Interviewer: We start from an 88-residue minibinder against the plasmid maintenance system killer protein from Bacilli.

The target is: MKLIYTNKTVKKQCTELRQAKKDFSDKIAVKLHQLINFLEAANSLASVTAFPKYHFHQLKGKRQGQFALDIDGRKSSYRLIVGFRDEDLEKVFPSPVEIEILKIEEVSNHYE

The starting binder is: SEYALQLELLREMMKDDGFTEEDQDKTVEAVKKAVKEGDEAIDEAAKKLAEKNKEVFERLSGQPESEDMAEVHVKQFRLVFKRIQDAQ

Modelled complex:
Amino acid sequence: MKLIYTNKTVKKQCTELRQAKKDFSDKIAVKLHQLINFLEAANSLASVTAFPKYHFHQLKGKRQGQFALDIDGRKSSYRLIVGFRDEDLEKVFPSPVEIEILKIEEVSNHYE
Amino acid sequence: SEYALQLELLREMMKDDGFTEEDQDKTVEAVKKAVKEGDEAIDEAAKKLAEKNKEVFERLSGQPESEDMAEVHVKQFRLVFKRIQDAQ
């Protein structure tokens, strides 16, 4: 998929392994970059939703319109927070094969 | 170095996917050779690693790998190998 980073902080964390190791543990940095490599390789959101390892899911409440992927499994609190273009939001569940652009918004360690 | 960091990432990816240490070592050495040889060698190495990854996945999960996911894994490995090439 085409990855669009919504800010410089998340872009450096996801594209520079040294920055990810600085901001997170070595393990989380490696897991994050593995996830980013997978997302770059995915042809569309359909590949992402079909792959249970990362547990693509919709967020609710204050994060409505955002989505998350597990970085280090379900027991870890680390999530990659992602979004879509406004015109793609209605396609996320009925037509994920049509979505080829993913917005990378935050590496979060807090499910508050 | 960036080259060493990208090789570390490749090794950890294989470890998480259940590759043996022997297969990790063999793959790293094959990738080092392929990135020196060029794009055709990289493409062949990525296909070979994706075939091995399919064998490991099916053995550990007991489920066949989908054709779509097999294609994604070839692309994933090619992207990693290109980054290793660019960093050398």

How does it sit?

Designer: Binder helix 1 lies across target V30, H33 and Q34, with salt bridges to nearby basic residues. Helix 4 covers target F38, A41, A42 and F51 and reaches N37 and E40. These structures, like every effect on binding we discuss, are computational predictions rather than measurements.

Interviewer: What does E12→S + M13→I do to the binder?

Designer: Predicted affinity is higher, and this variant becomes the parent sequence. In helix 1, serine gives up glutamate's packing against target V30 but still hydrogen-bonds to Q34, while isoleucine takes over methionine's contact with Q34. Shorter side chains may fit better here, though neither substitution can be credited alone.

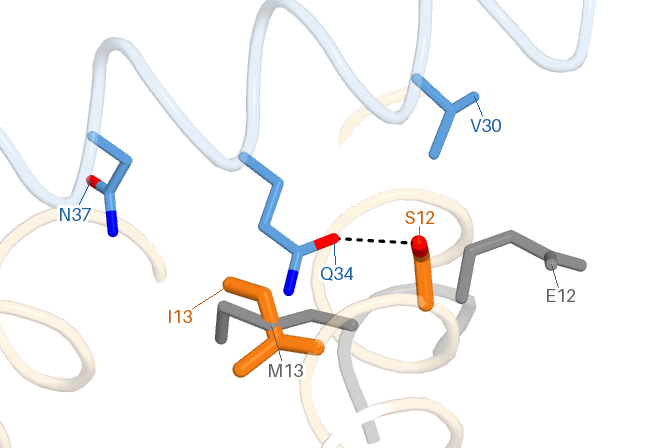
E12→S + M13→I near target V30, Q34 and N37, with old side chains gray, new ones orange and target residues blue. These views use one predicted model apiece and draw its polar contacts as dashes; a bond that most other predictions lack is treated as absent in the text.

Interviewer: And S1→E + D16→H?

Designer: Predicted binding is about the same, so the parent stays. Position 1 only grazes target R18 either way. Histidine trades aspartate's salt bridges to target K31 and K53 for packing against K27, V30 and K31, perhaps an even exchange.

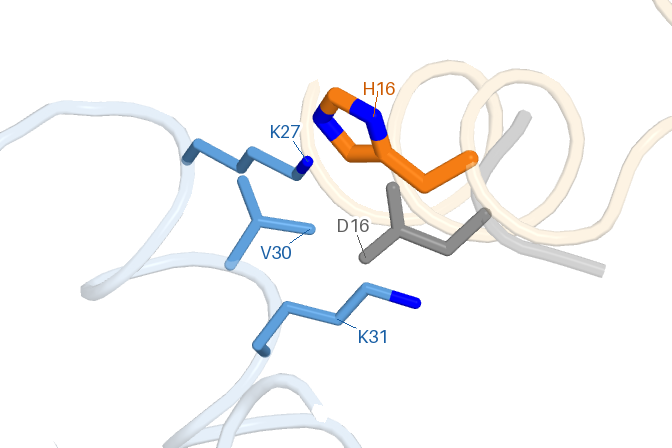
D16→H beside target K27, V30 and K31, with the old binder overlaid on the new pose.

Interviewer: What about Q6→Y + R83→Q?

Designer: The pair is predicted to strengthen binding and is carried forward. Tyrosine reaches target L17, plausibly covering hydrophobic surface that glutamine leaves unused. In helix 4, the new glutamine loses arginine's salt bridge to target E40 but keeps the hydrogen bond to N37.

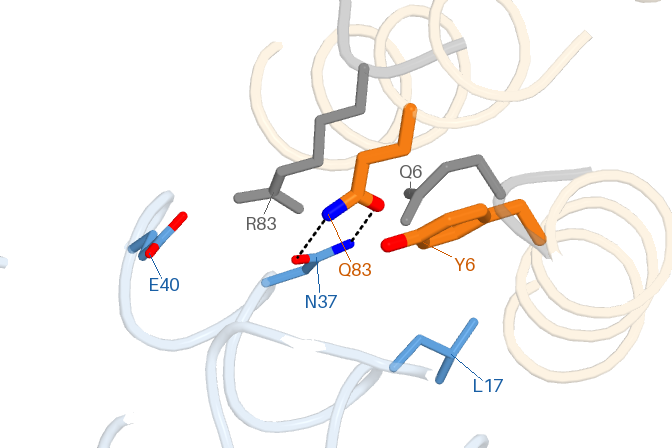
Q6→Y + R83→Q with target L17, N37 and E40.

Interviewer: How does L5→F + L9→N fare?

Designer: Predicted affinity is far lower. Phenylalanine spreads over target L17, A29, V30 and H33, but asparagine abandons leucine's packing against V30 and H33, keeping only Q34. A polar group may be costly in that spot, and binder Y6 also loses target L17.

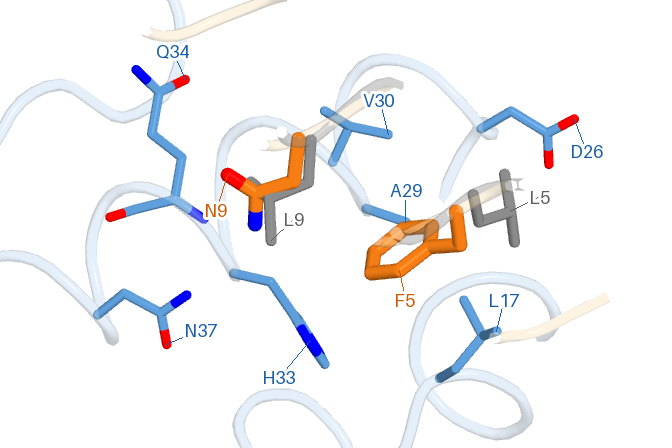
L5→F + L9→N among target L17, A29, V30, H33 and Q34.

Interviewer: E8→V + S12→K?

Designer: This is predicted to weaken binding greatly. In the parent, S12 hydrogen-bonds to target K31 and Q34, while E8 skims target V30. Lysine might crowd and repel target K31, but the variant cannot be placed reliably, so that remains a guess.

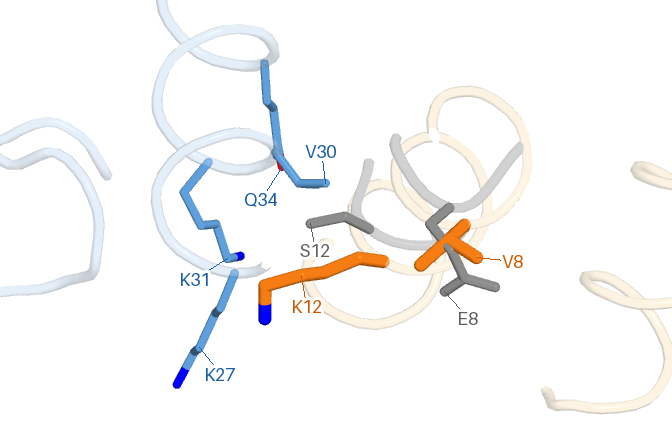
E8→V + S12→K laid onto the parent's pose, near target K27, V30, K31 and Q34.

Interviewer: What happens with L5→D + Q76→M?

Designer: Predicted affinity rises, and both substitutions join the parent sequence. Aspartate keeps leucine's contact with target L17 and adds a salt bridge to K21. Methionine settles against target N37 and F38, where glutamine makes little contact. Charge pairing and a flexible hydrophobic chain beside an aromatic ring could both contribute.

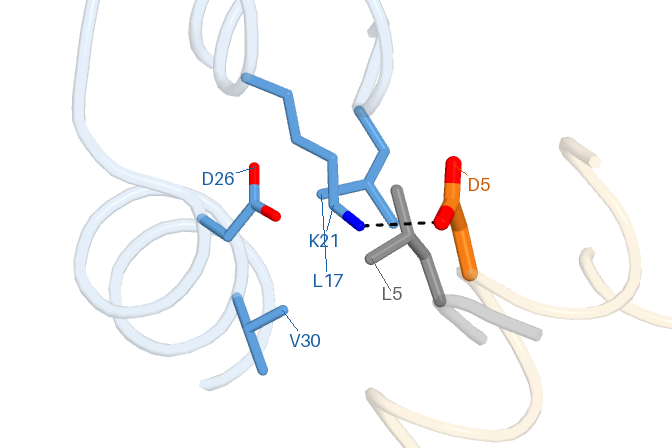
L5→D with target L17, K21, D26 and V30.

Interviewer: And N53→R + D68→E?

Designer: Modelled binding hardly moves, and neither is kept. Arginine, in helix 3, only brushes target F51. Glutamate retains aspartate's hydrogen bond to target N43 but drops the one to S47, which therefore seems dispensable.

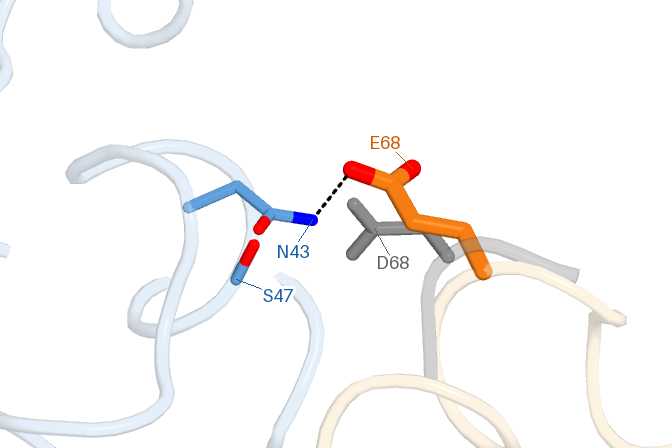
D68→E beside target N43 and S47.

Interviewer: What of I13→L + Q83→F?

Designer: It has lower predicted affinity. Leucine rests against target Q34 as isoleucine does, but phenylalanine cannot replace glutamine's hydrogen bond to target N37 and scarcely meets it. That loss may matter, although binder E8 and D16 lose contacts too.

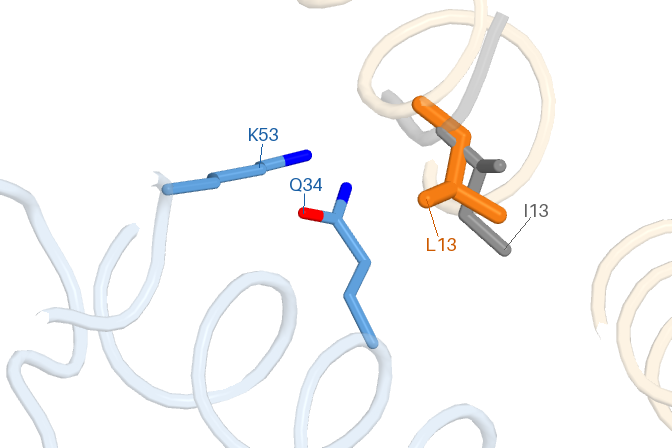
I13→L near target Q34 and K53.

Interviewer: And Y6→H + I13→L?

Designer: Predicted affinity is level with the parent, which stays. Histidine still covers target L17, and leucine still meets Q34. Since I13→L is tolerated here, Q83→F is the likelier cause of the previous decline.

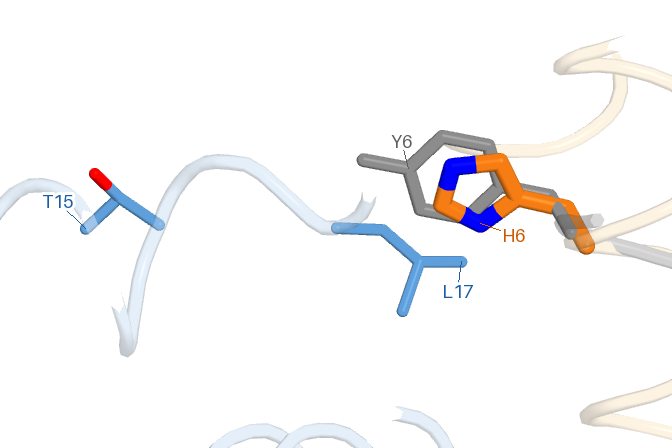
Y6→H beside target T15 and L17.

Interviewer: How about D5→V + Q83→L?

Designer: Binding is predicted to weaken sharply. Valine loses target L17 and the salt bridge to K21, while leucine contacts target L17 instead of hydrogen-bonding to N37. Hydrophobic side chains seem poor replacements for these polar links, though their separate costs are unknown.

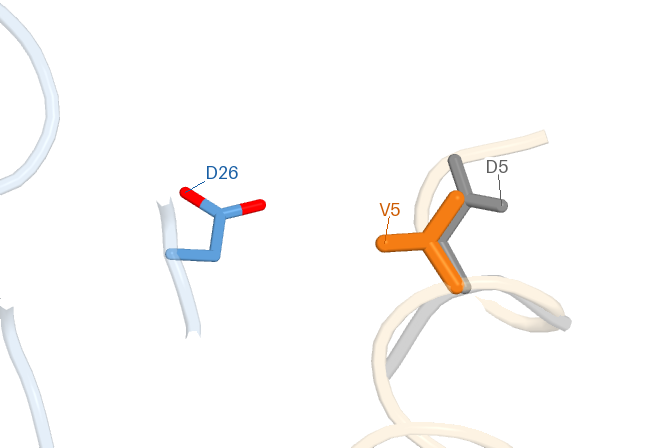
D5→V near target D26, with the old binder overlaid on the new pose.

Interviewer: M69→Q + L79→H?

Designer: Predicted affinity falls. Glutamine keeps methionine's contact with target F51 but loses F38. Histidine hydrogen-bonds to target N37, leaving leucine's place against E40 and A41. The new bond apparently fails to repay the hydrophobic packing that helix 4 gives up.

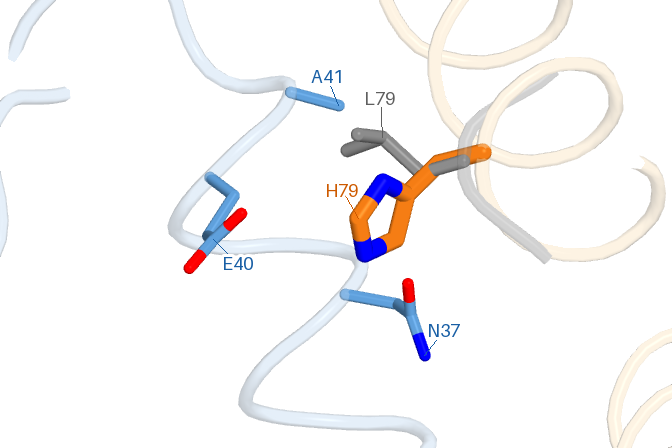
L79→H with target N37, E40 and A41.

Interviewer: What does T27→I + E71→Q do?

Designer: It leaves predicted binding essentially unchanged and is not adopted. Position 27, in helix 2, has no steady target contact either way, and position 71 loses only a glancing touch on target N43.

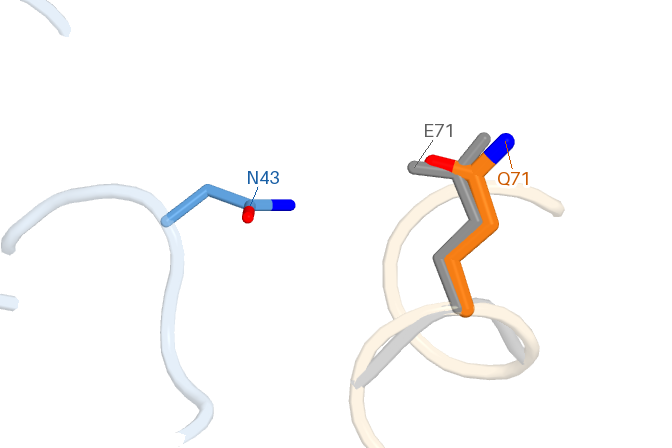
E71→Q near target N43.

Interviewer: And K75→W + M76→T?

Designer: Predicted affinity is much lower, and the binder sits differently. Lysine's packing against target A41 and hydrogen bond to N43 give way to tryptophan against H33 and N37. Threonine meets target Q34 instead of N37 and F38. The bulky ring may not fit the original arrangement.

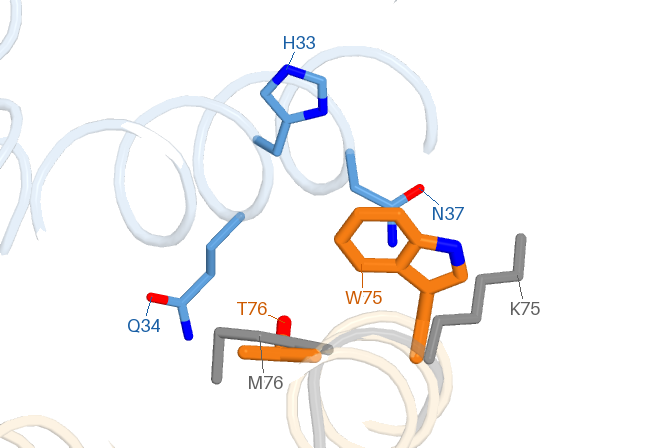
K75→W + M76→T near target H33, Q34 and N37, with the old binder overlaid on the new pose.

Interviewer: What about E2→Y + V72→F?

Designer: A large loss of affinity is predicted. Tyrosine gains packing against target R18. Phenylalanine keeps target F38 and A41 but loses A42, and binder D68 loses its hydrogen bonds. I suspect that valine's niche is too small for a ring.

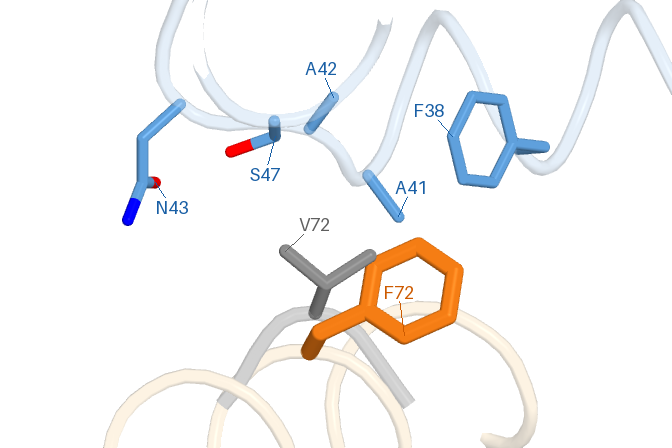
V72→F among target F38, A41, A42, N43 and S47.

Interviewer: D5→N + M76→V?

Designer: Expected affinity is similar, so the parent stands. Asparagine keeps target L17 and replaces the salt bridge to K21 with a hydrogen bond, suggesting that polarity suffices. Valine only skims target N37 and F38, so methionine's fuller packing may not be essential.

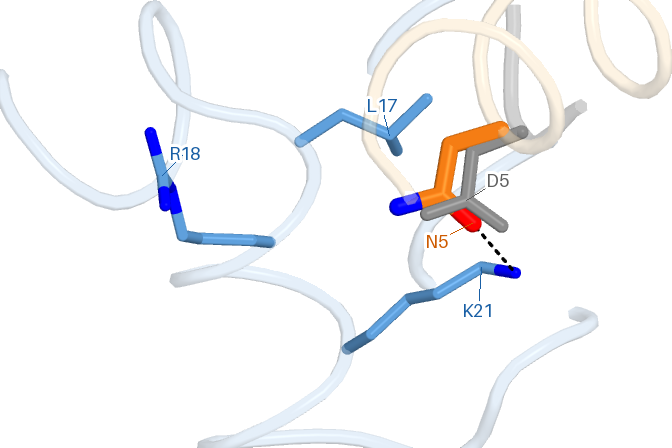
D5→N with target L17, R18 and K21.

Interviewer: How does P64→E + A70→K compare?

Designer: There is no appreciable change in predicted binding, and the pair is left behind. Neither loop position 64 nor helix 4 position 70 steadily contacts the target, before or after.

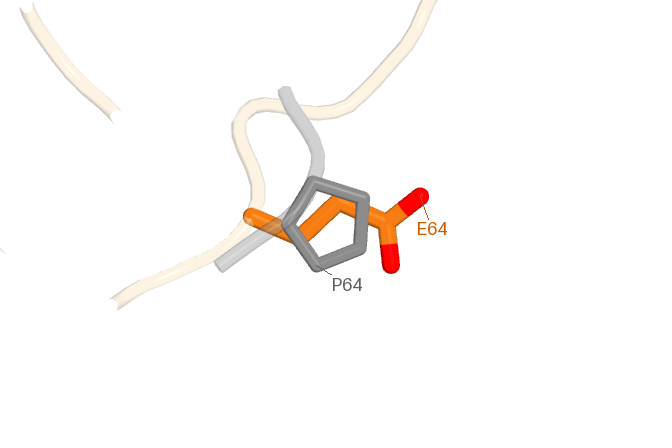
P64→E, with no target residue close enough to draw.

Interviewer: And Y6→I + D17→Y?

Designer: Predicted affinity holds steady, and the parent is retained. Isoleucine largely lets go of target L17, while the new tyrosine lies against target F51 and K53, where aspartate hardly engages. The loss and gain may cancel.

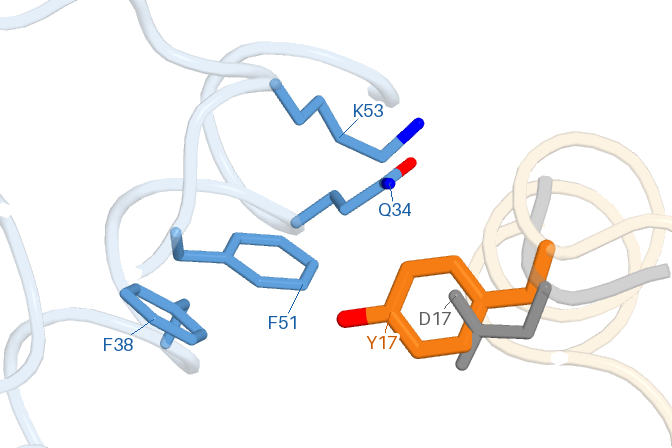
D17→Y near target Q34, F38, F51 and K53.

Interviewer: What happens with L9→F + D16→P?

Designer: This variant is predicted to weaken binding. Phenylalanine keeps target V30 and H33 but swaps Q34 for L17, and binder D5 loses target L17 and K21. Proline forfeits aspartate's salt bridges and hydrogen bond, and may distort helix 1. Either substitution could be responsible.

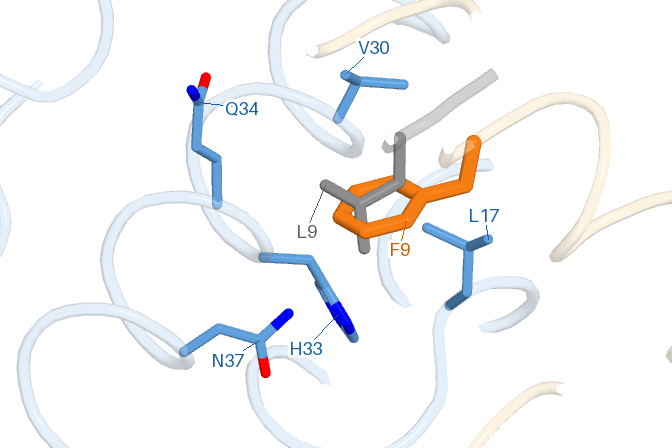
L9→F among target L17, V30, H33, Q34 and N37.

Interviewer: Which design is best overall?

Designer: The one carrying L5→D + Q6→Y + E12→S + M13→I + Q76→M + R83→Q, whose predicted affinity is far higher than the starting design's and whose interface is confidently modelled.

Its sequence is: SEYADYLELLRSIMKDDGFTEEDQDKTVEAVKKAVKEGDEAIDEAAKKLAEKNKEVFERLSGQPESEDMAEVHVKMFRLVFKQIQDAQ

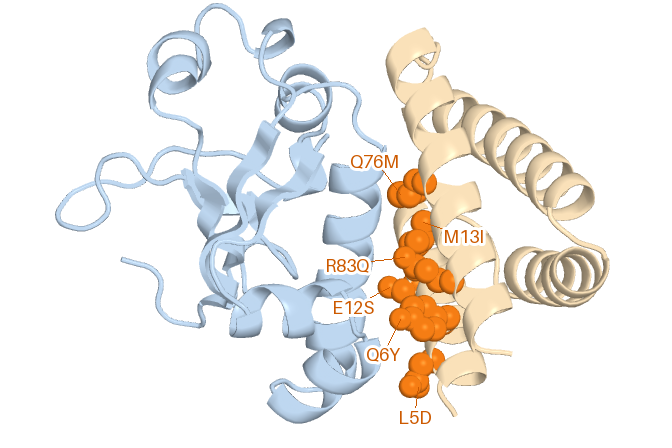
The final complex, with the target pale blue, the binder pale orange and side chains that differ from the start as orange spheres.

Interviewer: So what does this target want from a binder?

Designer: Because the substitutions come in pairs, single-position preferences are inferences. On helix 1, the predictions favor aspartate or asparagine at 5 facing target K21, a ring at 6 over target L17, and leucine at 9 against target V30 and H33. Beside target Q34, they favor a small polar residue at 12 and a branched hydrophobic one at 13.

On helix 4, they favor methionine at 69, compact valine at 72, methionine or perhaps valine at 76, and leucine at 79, covering the surface around target F38 and A41. Lysine at 75 and glutamine at 83 supply hydrogen bonds to target N43 and N37.

They argue against bulky rings at binder positions 9, 72 and 75, asparagine at 9, lysine at 12, proline at 16, polar replacements at 69 and 79 together, and hydrophobic side chains at 5 and 83.